# Shaping a nanobody against ParE

The target is the plasmid stabilization system protein ParE from *Mucilaginibacter gotjawali*, or possibly one domain of it. Its site combines a helix, which mixes hydrophobic and charged side chains, with a neighbouring strand that offers backbone hydrogen bonds.

Target sequence: MQNAEMLRDELIDLTIELCNYPTKYPPDKFKKDNDGTWRAFEKHHYRVSYRIMPNEIRIVRLRHTSRSPLKF

Starting nanobody: QVQLVESGGGLVQPGGSLRLSCAASGSIASLYSVGWYRQAPGEQRESVASMTSGGTIKYADSVKGRFTISRDNAKNTVALQMNSLKPEDTAVYYCHALWVGDEEDIFYWGQGTQVTVSS

The two are predicted to dock like this:
């Protein structure tokens, strides 16, 4: 399936934009003890959780198992 | 854990050329992508050029035909050749990379190198 590859190819552009707008998406409510630095959005059947740090962004991708996205 | 260090910036007259270099502390052959963005004072970060491990190269429209991204896996460096420079190219230029793992991906950038195009 090409969705994972398309998400990966799009991450380069999205990450630059997220650096400009780090709080564009809401805090990830499924991250324990989240101080607001983990945020999340959904794209290509993934829940994408990210954290912006001084010189990096860490990205965790969680694949949804159906067409109904999980509420996070 | 890749550290990126940019160099090659400086002051140049309009129409001039500069070559930026980015040294990586980890192997760039293992990275999904490498590239450059820039940021002028008071402006947003702008993607300038990127290159994936599969060979896909993208340029911002504003630099197409003037800038060329390349990489040297043996020297572990990424380069940006900048020709026909214009005052609007003045910015801090940052090298960036995307590492893709099984559980997480990491997007890195360096501290930047200043490019100033002025007569």
């Amino acid at each position: 399936m090409q969705n994972a590859e398309m998400l990966r190819d799009e991450l380069i552009d999205l990450t630059i934009e997220l650096c400009n707008y780090p709080t564009k998406y809401p805090p990830d409510k499924f991250k324990k003890d989240n101080d607001g630095t983990w945020r999340a959005f959904e794209k290509h059947h993934y829940r994408v959780s990210y954290r912006i740090m001084p010189n990096e962004i860490r990205i965790v991708r969680l694949r949804h198992t159906s067409r109904s996205p999980l509420k996070f | 854990q890749v550290q990126l260090v940019e160099s090659g910036g400086g002051l140049v007259q309009p129409g001039g050329s500069l070559r930026l270099s980015c040294a990586a502390s980890g192997s760039i052959a293992s990275l999904y992508s490498v590239g450059w963005y820039r940021q002028a004072p008071g402006e947003q970060r702008e993607s300038v050029a990127s290159m994936t491990s599969g060979g896909t190269i993208k340029y911002a429209d504003s630099v197409k035909g003037r800038f060329t991204i390349s990489r040297d896996n043996a020297k572990n460096t990424v380069a940006l050749q900048m020709n026909s420079l214009k005052p609007e190219d003045t910015a801090v230029y940052y090298c960036h990379a995307l590492w893709v793992g099984d559980e997480e991906d990491i997007f890195y950038w360096g501290q930047g190198t200043q490019v100033t195009v002025s007569s």

All structures and outcomes here are computed rather than measured, so read every effect on binding as a prediction. Numbering is sequential along each chain, with no antibody scheme applied.

At the start, the nanobody's third binding loop, CDR3, runs along the target strand from Glu56 to Arg61 and reaches across to the helix, which its first loop, CDR1, and its framework also touch. Each round alters the best design so far, and substitutions carry forward only if the variant comes out ahead.

## Round 1

What happens with histidine in place of Glu103 and valine in place of Ile106, both in CDR3? Glu103 only grazes target Ile59, Val60 and Arg61, while Ile106 rests against target Glu56 and Arg58.

The modelled interface improves, and both substitutions carry forward. His103 forms a backbone-to-backbone hydrogen bond with target Arg61, and Val106 keeps the isoleucine's partners. Longer pairing with the strand may explain the gain, though neither change is tested alone.

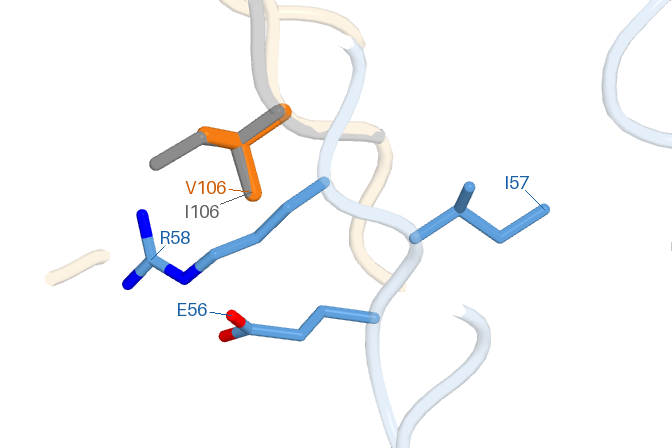
Valine (orange) in place of Ile106 (gray), with target Glu56, Ile57 and Arg58 in blue. Each close-up shows one of several predicted models, with close polar atoms joined by dashes; the text goes by what most predictions agree on, which may be fewer bonds.

## Round 2

In CDR3, Asp105 touches target Leu11 and forms a salt bridge with target Arg61, while Phe107 lies against target Thr15, Ile16 and Ile57. What follows from glycine in place of Asp105 and tyrosine in place of Phe107?

The variant comes out far behind in the prediction. Gly105 keeps only a backbone bond to target Ile59, Tyr107 shifts toward target Cys19, and the nanobody's Gly101 and His103 lose their bonds to target Arg61. Flexible glycine, with no side chain, may leave the loop poorly supported.

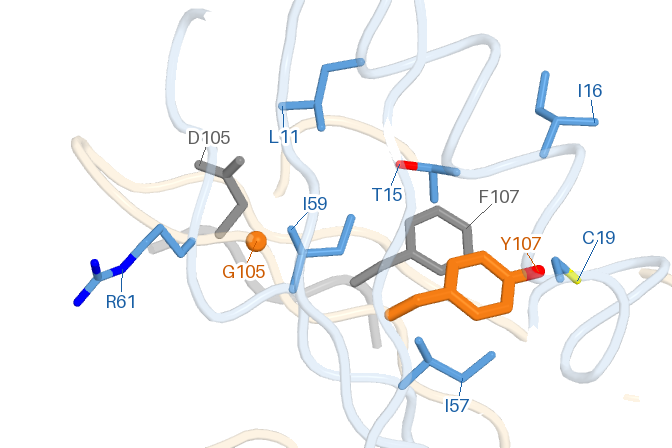
Glycine in place of Asp105 and tyrosine in place of Phe107, with target Thr15, Cys19 and Arg61.

## Round 3

How does CDR3 respond to arginine in place of Asp102 and proline in place of Glu104? Asp102 merely brushes target Arg61, whereas Glu104 has a salt bridge to target Arg58.

The modelled interface deteriorates sharply, and no reliable binding arrangement emerges. Removing two negative charges and adding a positive one near target arginines is probably unfavorable, and proline may distort the loop.

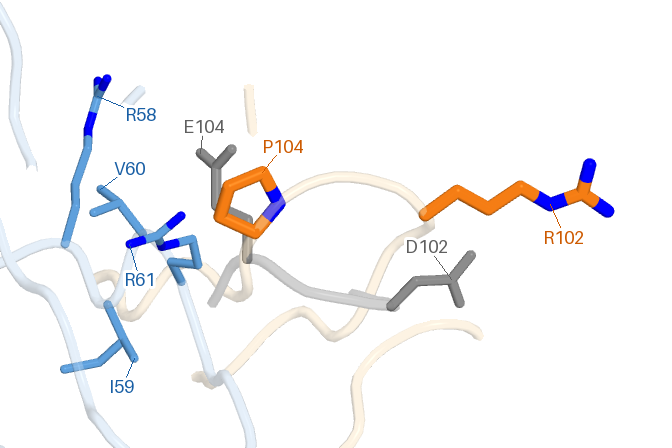
Arginine in place of Asp102 and proline in place of Glu104, with target Arg58 and Arg61.

## Round 4

His103 and Asp105 both hold target Arg61, and Phe107 spans helix and strand. What comes of glutamate in place of His103, isoleucine in place of Asp105 and alanine in place of Phe107?

The prediction puts this variant far behind. Ile105 still touches target Leu11, but the bonds from positions 101, 103 and 105 to target Arg61 disappear. Ala107 retains only its backbone bond to target Ile57, which suggests that strand pairing needs support from side chains.

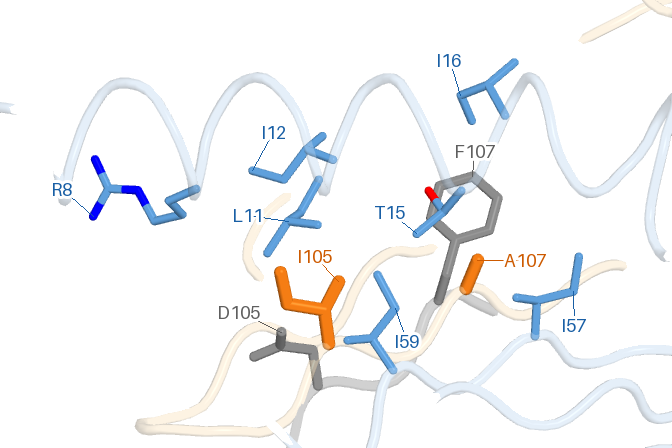
Isoleucine in place of Asp105 and alanine in place of Phe107, with target Leu11, Thr15 and Ile57.

## Round 5

What is the effect of tryptophan in place of Leu98 and leucine in place of Val106? In CDR3, Leu98 meets target Leu11, and Val106 meets target Glu56 and Arg58.

The modelled interface deteriorates greatly. Trp98 reaches target Arg8, Leu11 and Ile12, but the nanobody shifts, Leu106 finds no steady partner and several contacts with target Arg61 vanish. The added bulk may push the loop out of position.

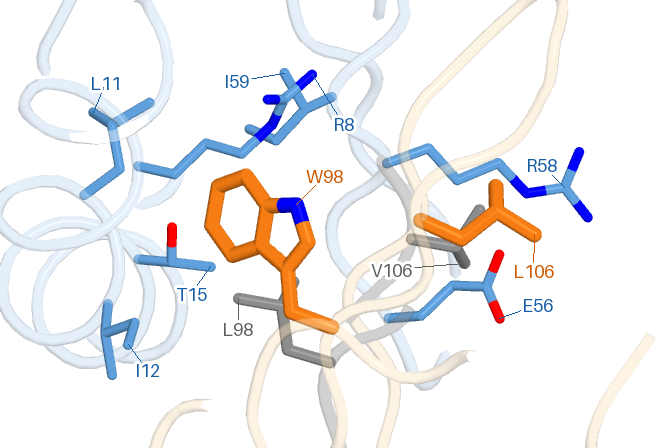
Tryptophan in place of Leu98 and leucine in place of Val106, with target Arg8, Leu11 and Glu56.

## Round 6

Ser50, in CDR2, hardly reaches target Ile12, while Leu98 sits on target Leu11. How does the design fare with asparagine in place of Ser50 and methionine in place of Leu98?

It falls far behind in the prediction. Asn50 makes no lasting contact, and Met98 moves to target Arg8. The nanobody again shifts, gaining a salt bridge from Asp105 to target Arg8 but losing backbone bonds to target Arg61. Leucine at 98 may help set the binding orientation.

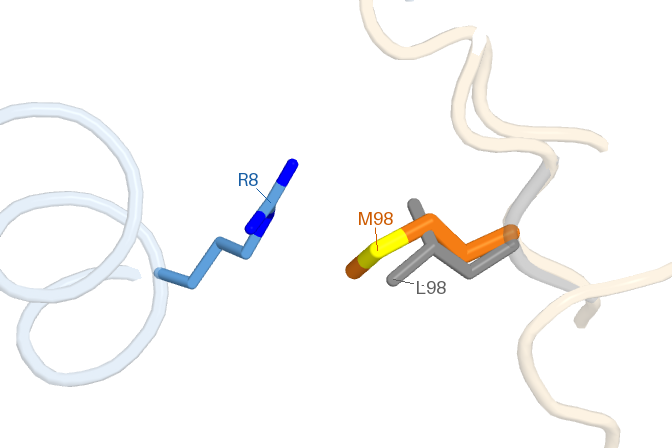
Methionine in place of Leu98 near target Arg8, with the old binder laid onto the new pose.

## Round 7

What results from phenylalanine in place of Leu98, tryptophan in place of Val100 and tyrosine in place of Phe107? These CDR3 residues touch the target helix at Leu11, at Arg8, and at Thr15 and Ile16, respectively.

The modelled interface deteriorates severely, leaving no trustworthy placement. Three enlarged side chains may crowd the helix together, but no single one can be blamed.

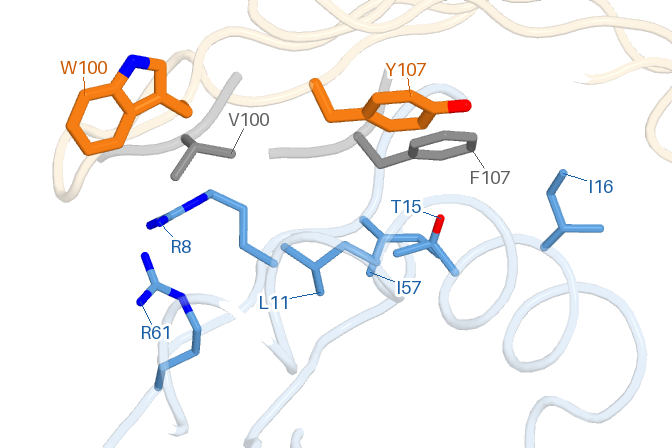
Tryptophan in place of Val100 and tyrosine in place of Phe107, laid onto the earlier pose beside target Arg8, Leu11 and Thr15.

## Round 8

Tyr32, in CDR1, touches target Arg8 and hydrogen-bonds to target Asp9; in CDR3, Phe107 spans helix and strand, and Tyr108 meets target Glu56. What about isoleucine in place of Tyr32, leucine in place of Phe107 and valine in place of Tyr108?

This combination comes out behind in the prediction. Leu107 contacts target Thr15, Leu18, Cys19 and Ile57, and Val108 keeps the tyrosine's partner, but Ile32 only skims target Leu11. Lost hydrogen bonds, from Tyr32 and from framework Arg45 to target Asn20, may contribute.

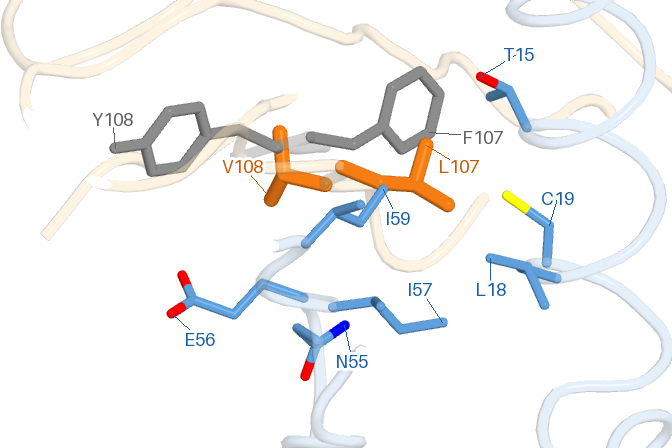
Leucine in place of Phe107 and valine in place of Tyr108, with target Leu18, Cys19 and Glu56.

## Round 9

Tyr32, Leu98 and Phe107 all lean on the target helix, between Arg8 and Ile16. What changes with valine in place of Tyr32, threonine in place of Leu98 and isoleucine in place of Phe107?

The variant lands far behind in the prediction, without a dependable pose. These smaller side chains, all branched near the backbone, probably cover the helix less well.

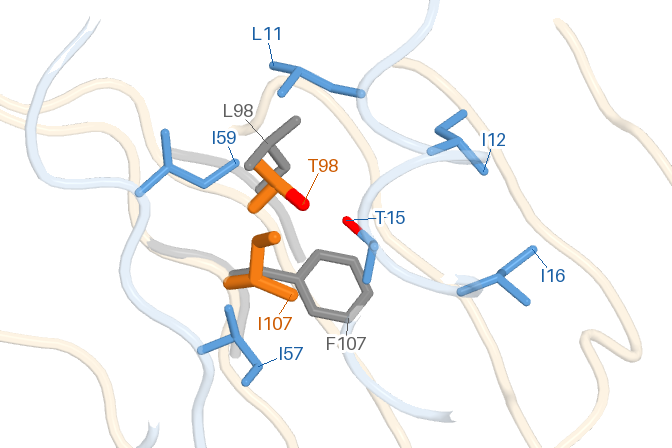
Threonine in place of Leu98 and isoleucine in place of Phe107, with target Leu11, Thr15 and Ile16.

## Round 10

How do threonine in place of Val100, tryptophan in place of Phe107 and histidine in place of Tyr108 perform? The old residues touch target Arg8, the helix and strand around Thr15 and Ile57, and Glu56, respectively.

The modelled interface deteriorates. Yet all three positions keep their partners, and Trp107 adds target Cys19. The contacts do not explain this result.

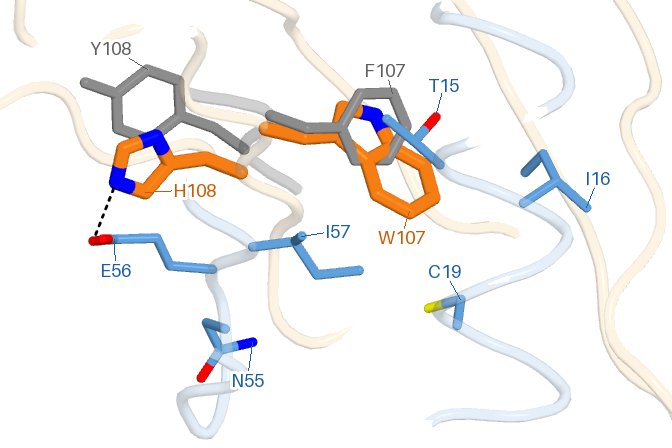
Tryptophan in place of Phe107 and histidine in place of Tyr108, with target Thr15, Cys19 and Glu56.

## Round 11

Leu98 rests on target Leu11, and Val106 on target Glu56 and Arg58. What happens with isoleucine in place of Leu98 and leucine in place of Val106?

The design drops far behind in the prediction, and its placement becomes uncertain. Both positions stay hydrophobic, so side-chain shape probably matters at one or both.

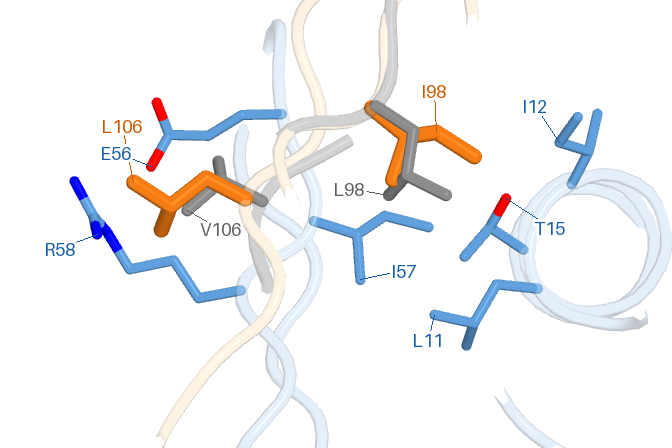
Isoleucine in place of Leu98 and leucine in place of Val106, laid onto the earlier pose beside target Leu11, Glu56 and Arg58.

## Round 12

What follows from leucine in place of His103 and threonine in place of Phe107? His103 pairs with the backbone of target Arg61, and Phe107 covers target Thr15, Ile16 and Ile57.

The modelled interface deteriorates steeply, with no convincing pose to inspect. Small, polar threonine plausibly fails to fill the ring's space, although Leu103 may share responsibility.

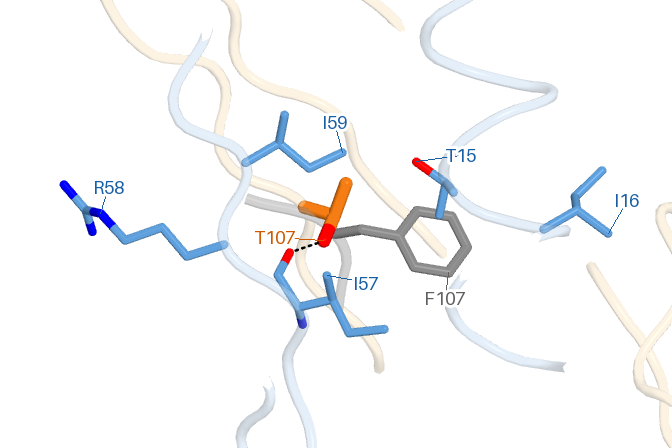
Threonine in place of Phe107, with target Thr15, Ile16 and Ile57.

## Round 13

Val100 touches target Arg8, Asp105 has its salt bridge to target Arg61, and Phe107 spans helix and strand. What comes of tryptophan in place of Val100, serine in place of Asp105 and tyrosine in place of Phe107?

The variant comes out ahead in the prediction, and all three substitutions join the best design so far. Trp100 spreads over target Leu7, Arg8, Leu11 and Arg61. Ser105 touches target Ile59 and hydrogen-bonds to target Arg61, while Tyr107 contacts target Ile12, Thr15 and Ile57.

The broad tryptophan ring may link helix and strand while serine preserves a polar bond. Trp100 and Tyr107 also appear in round 7, so their value seems to depend on keeping Leu98, adding Ser105, or both.

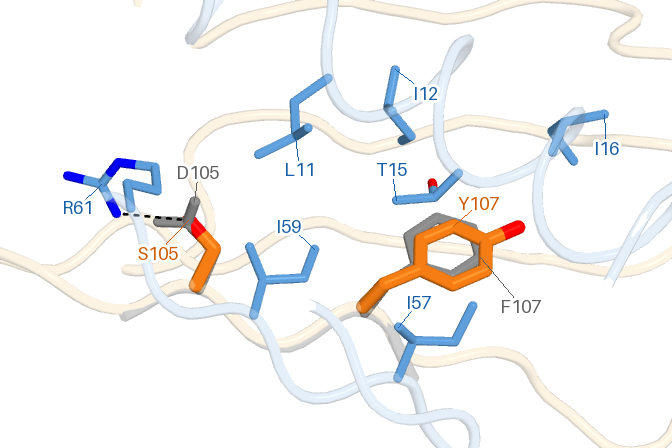
Serine in place of Asp105 and tyrosine in place of Phe107, with target Ile12, Ile59 and Arg61.

## Round 14

What is the effect of aspartate in place of Gly101, arginine in place of Ser105 and aspartate in place of Tyr108? Gly101 and Ser105 hydrogen-bond to target Arg61, and Tyr108 lies against target Glu56.

The modelled interface deteriorates markedly. Asp101 has no stable contact, Arg105 touches target Ile59 and Leu62 without bonding to Arg61, and Asp108 sits near negative target Glu56. Lost bonds and charge repulsion are likely causes.

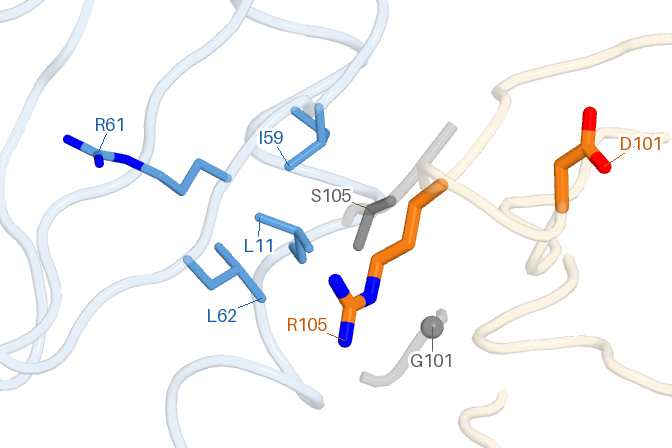
Aspartate in place of Gly101 and arginine in place of Ser105, with target Ile59, Arg61 and Leu62.

## Round 15

Val106 now touches target Glu56, and Tyr107 covers target Ile12, Thr15 and Ile57. How does the design fare with threonine in place of Val106 and aspartate in place of Tyr107?

It ends up far behind in the prediction and cannot be placed reliably. Putting a charge on a largely hydrophobic patch is probably costly, since aspartate must shed water without gaining a charged partner.

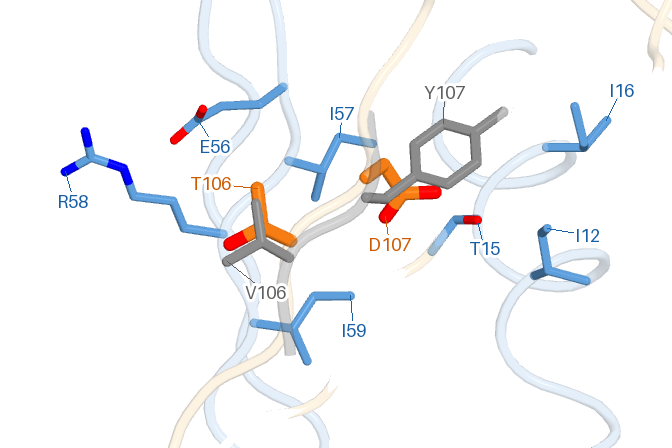
Threonine in place of Val106 and aspartate in place of Tyr107, laid onto the earlier pose beside target Ile12, Glu56 and Ile57.

## Round 16

What results from isoleucine in place of Ser105 and leucine in place of Tyr107? The serine engages target Ile59 and Arg61, and the tyrosine target Ile12, Thr15 and Ile57.

The modelled interface deteriorates substantially. Both positions keep their backbone bonds, but Ile105 loses the bond to target Arg61, and the Leu107 side chain meets only target Thr15. Backbone pairing alone again appears insufficient.

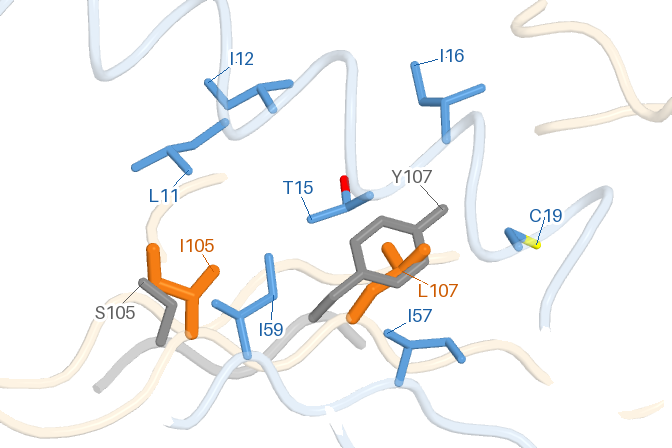
Isoleucine in place of Ser105 and leucine in place of Tyr107, with target Thr15, Ile57 and Ile59.

## Round 17

Ser33 in CDR1 touches target Ile12, His96 in CDR3 touches target Ile12 and Ile16, and Ser105 bonds to target Arg61. What about alanine in place of Ser33, glutamine in place of His96 and arginine in place of Ser105?

The prediction leaves this variant far behind, with no credible pose. As in round 14, arginine at 105 may be ill suited beside positive target Arg61, but the other changes could also matter.

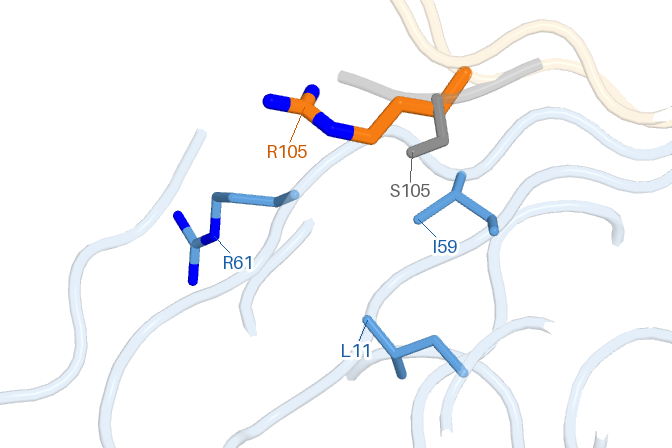
Arginine in place of Ser105, with target Leu11, Ile59 and Arg61.

## Round 18

What happens with valine in place of Trp100 and glutamate in place of His103, restoring two starting residues? Trp100 covers target Leu7, Arg8, Leu11 and Arg61, and His103 pairs with that last residue's backbone.

The modelled interface deteriorates sharply. Val100 holds no steady contact, Glu103 only grazes target Val60 and Arg61, and the nanobody's Tyr32 loses its hydrogen bonds to the helix. This suggests that Trp100, His103 or both help anchor the loop.

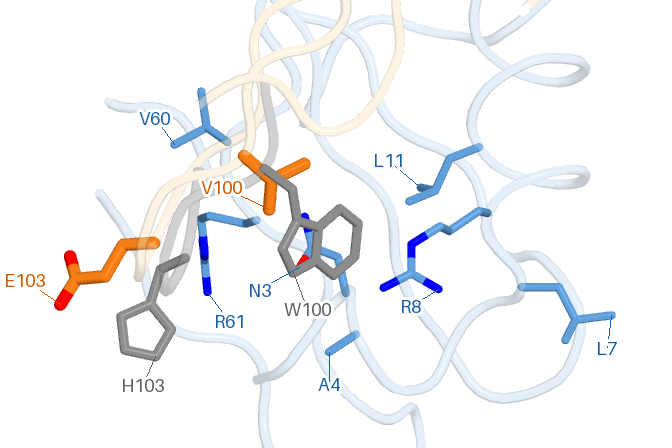
Valine in place of Trp100 and glutamate in place of His103, with target Leu7, Arg8 and Arg61.

## What ParE wants from a binder

The best design overall comes from round 13 and is far ahead of the start in the prediction, with a confidently modelled interface. Its new residues are Trp100, His103, Ser105, Val106 and Tyr107.

Final nanobody: QVQLVESGGGLVQPGGSLRLSCAASGSIASLYSVGWYRQAPGEQRESVASMTSGGTIKYADSVKGRFTISRDNAKNTVALQMNSLKPEDTAVYYCHALWWGDHESVYYWGQGTQVTVSS

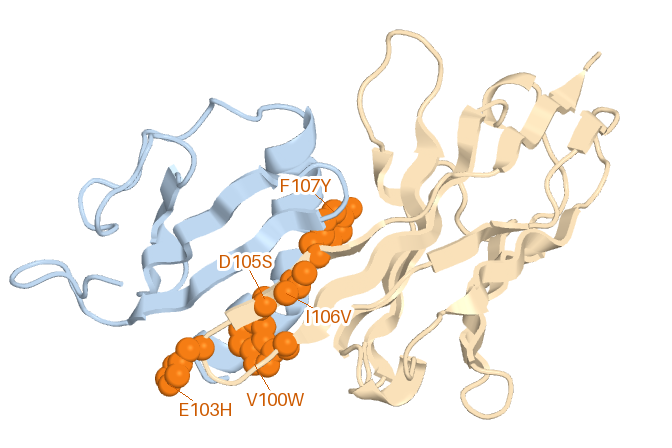
The final complex, with the target pale blue, the binder pale orange and side chains that differ from the start as orange spheres.

The predictions favor a CDR3 whose backbone pairs with target Arg61, Ile59 and Ile57 through positions 103, 105 and 107. Along this stretch they favor histidine at 103, a small polar side chain at 105 that can bond to target Arg61, compact valine at 106, and tyrosine or phenylalanine at 107.

Against the helix, they favor leucine at 98 beside tryptophan at 100, with a hydrogen-bonding tyrosine at 32. The nanobody's framework completes the interface through Tyr37, Gln44, Arg45, Ser47 and Trp109.

They disfavor variants that replace Leu98, put leucine at 106, remove the ring at 107, or bring like charges near target Glu56, Arg58 and Arg61. Because substitutions are always tried in groups, these preferences describe combinations, and each residue's individual share remains an inference.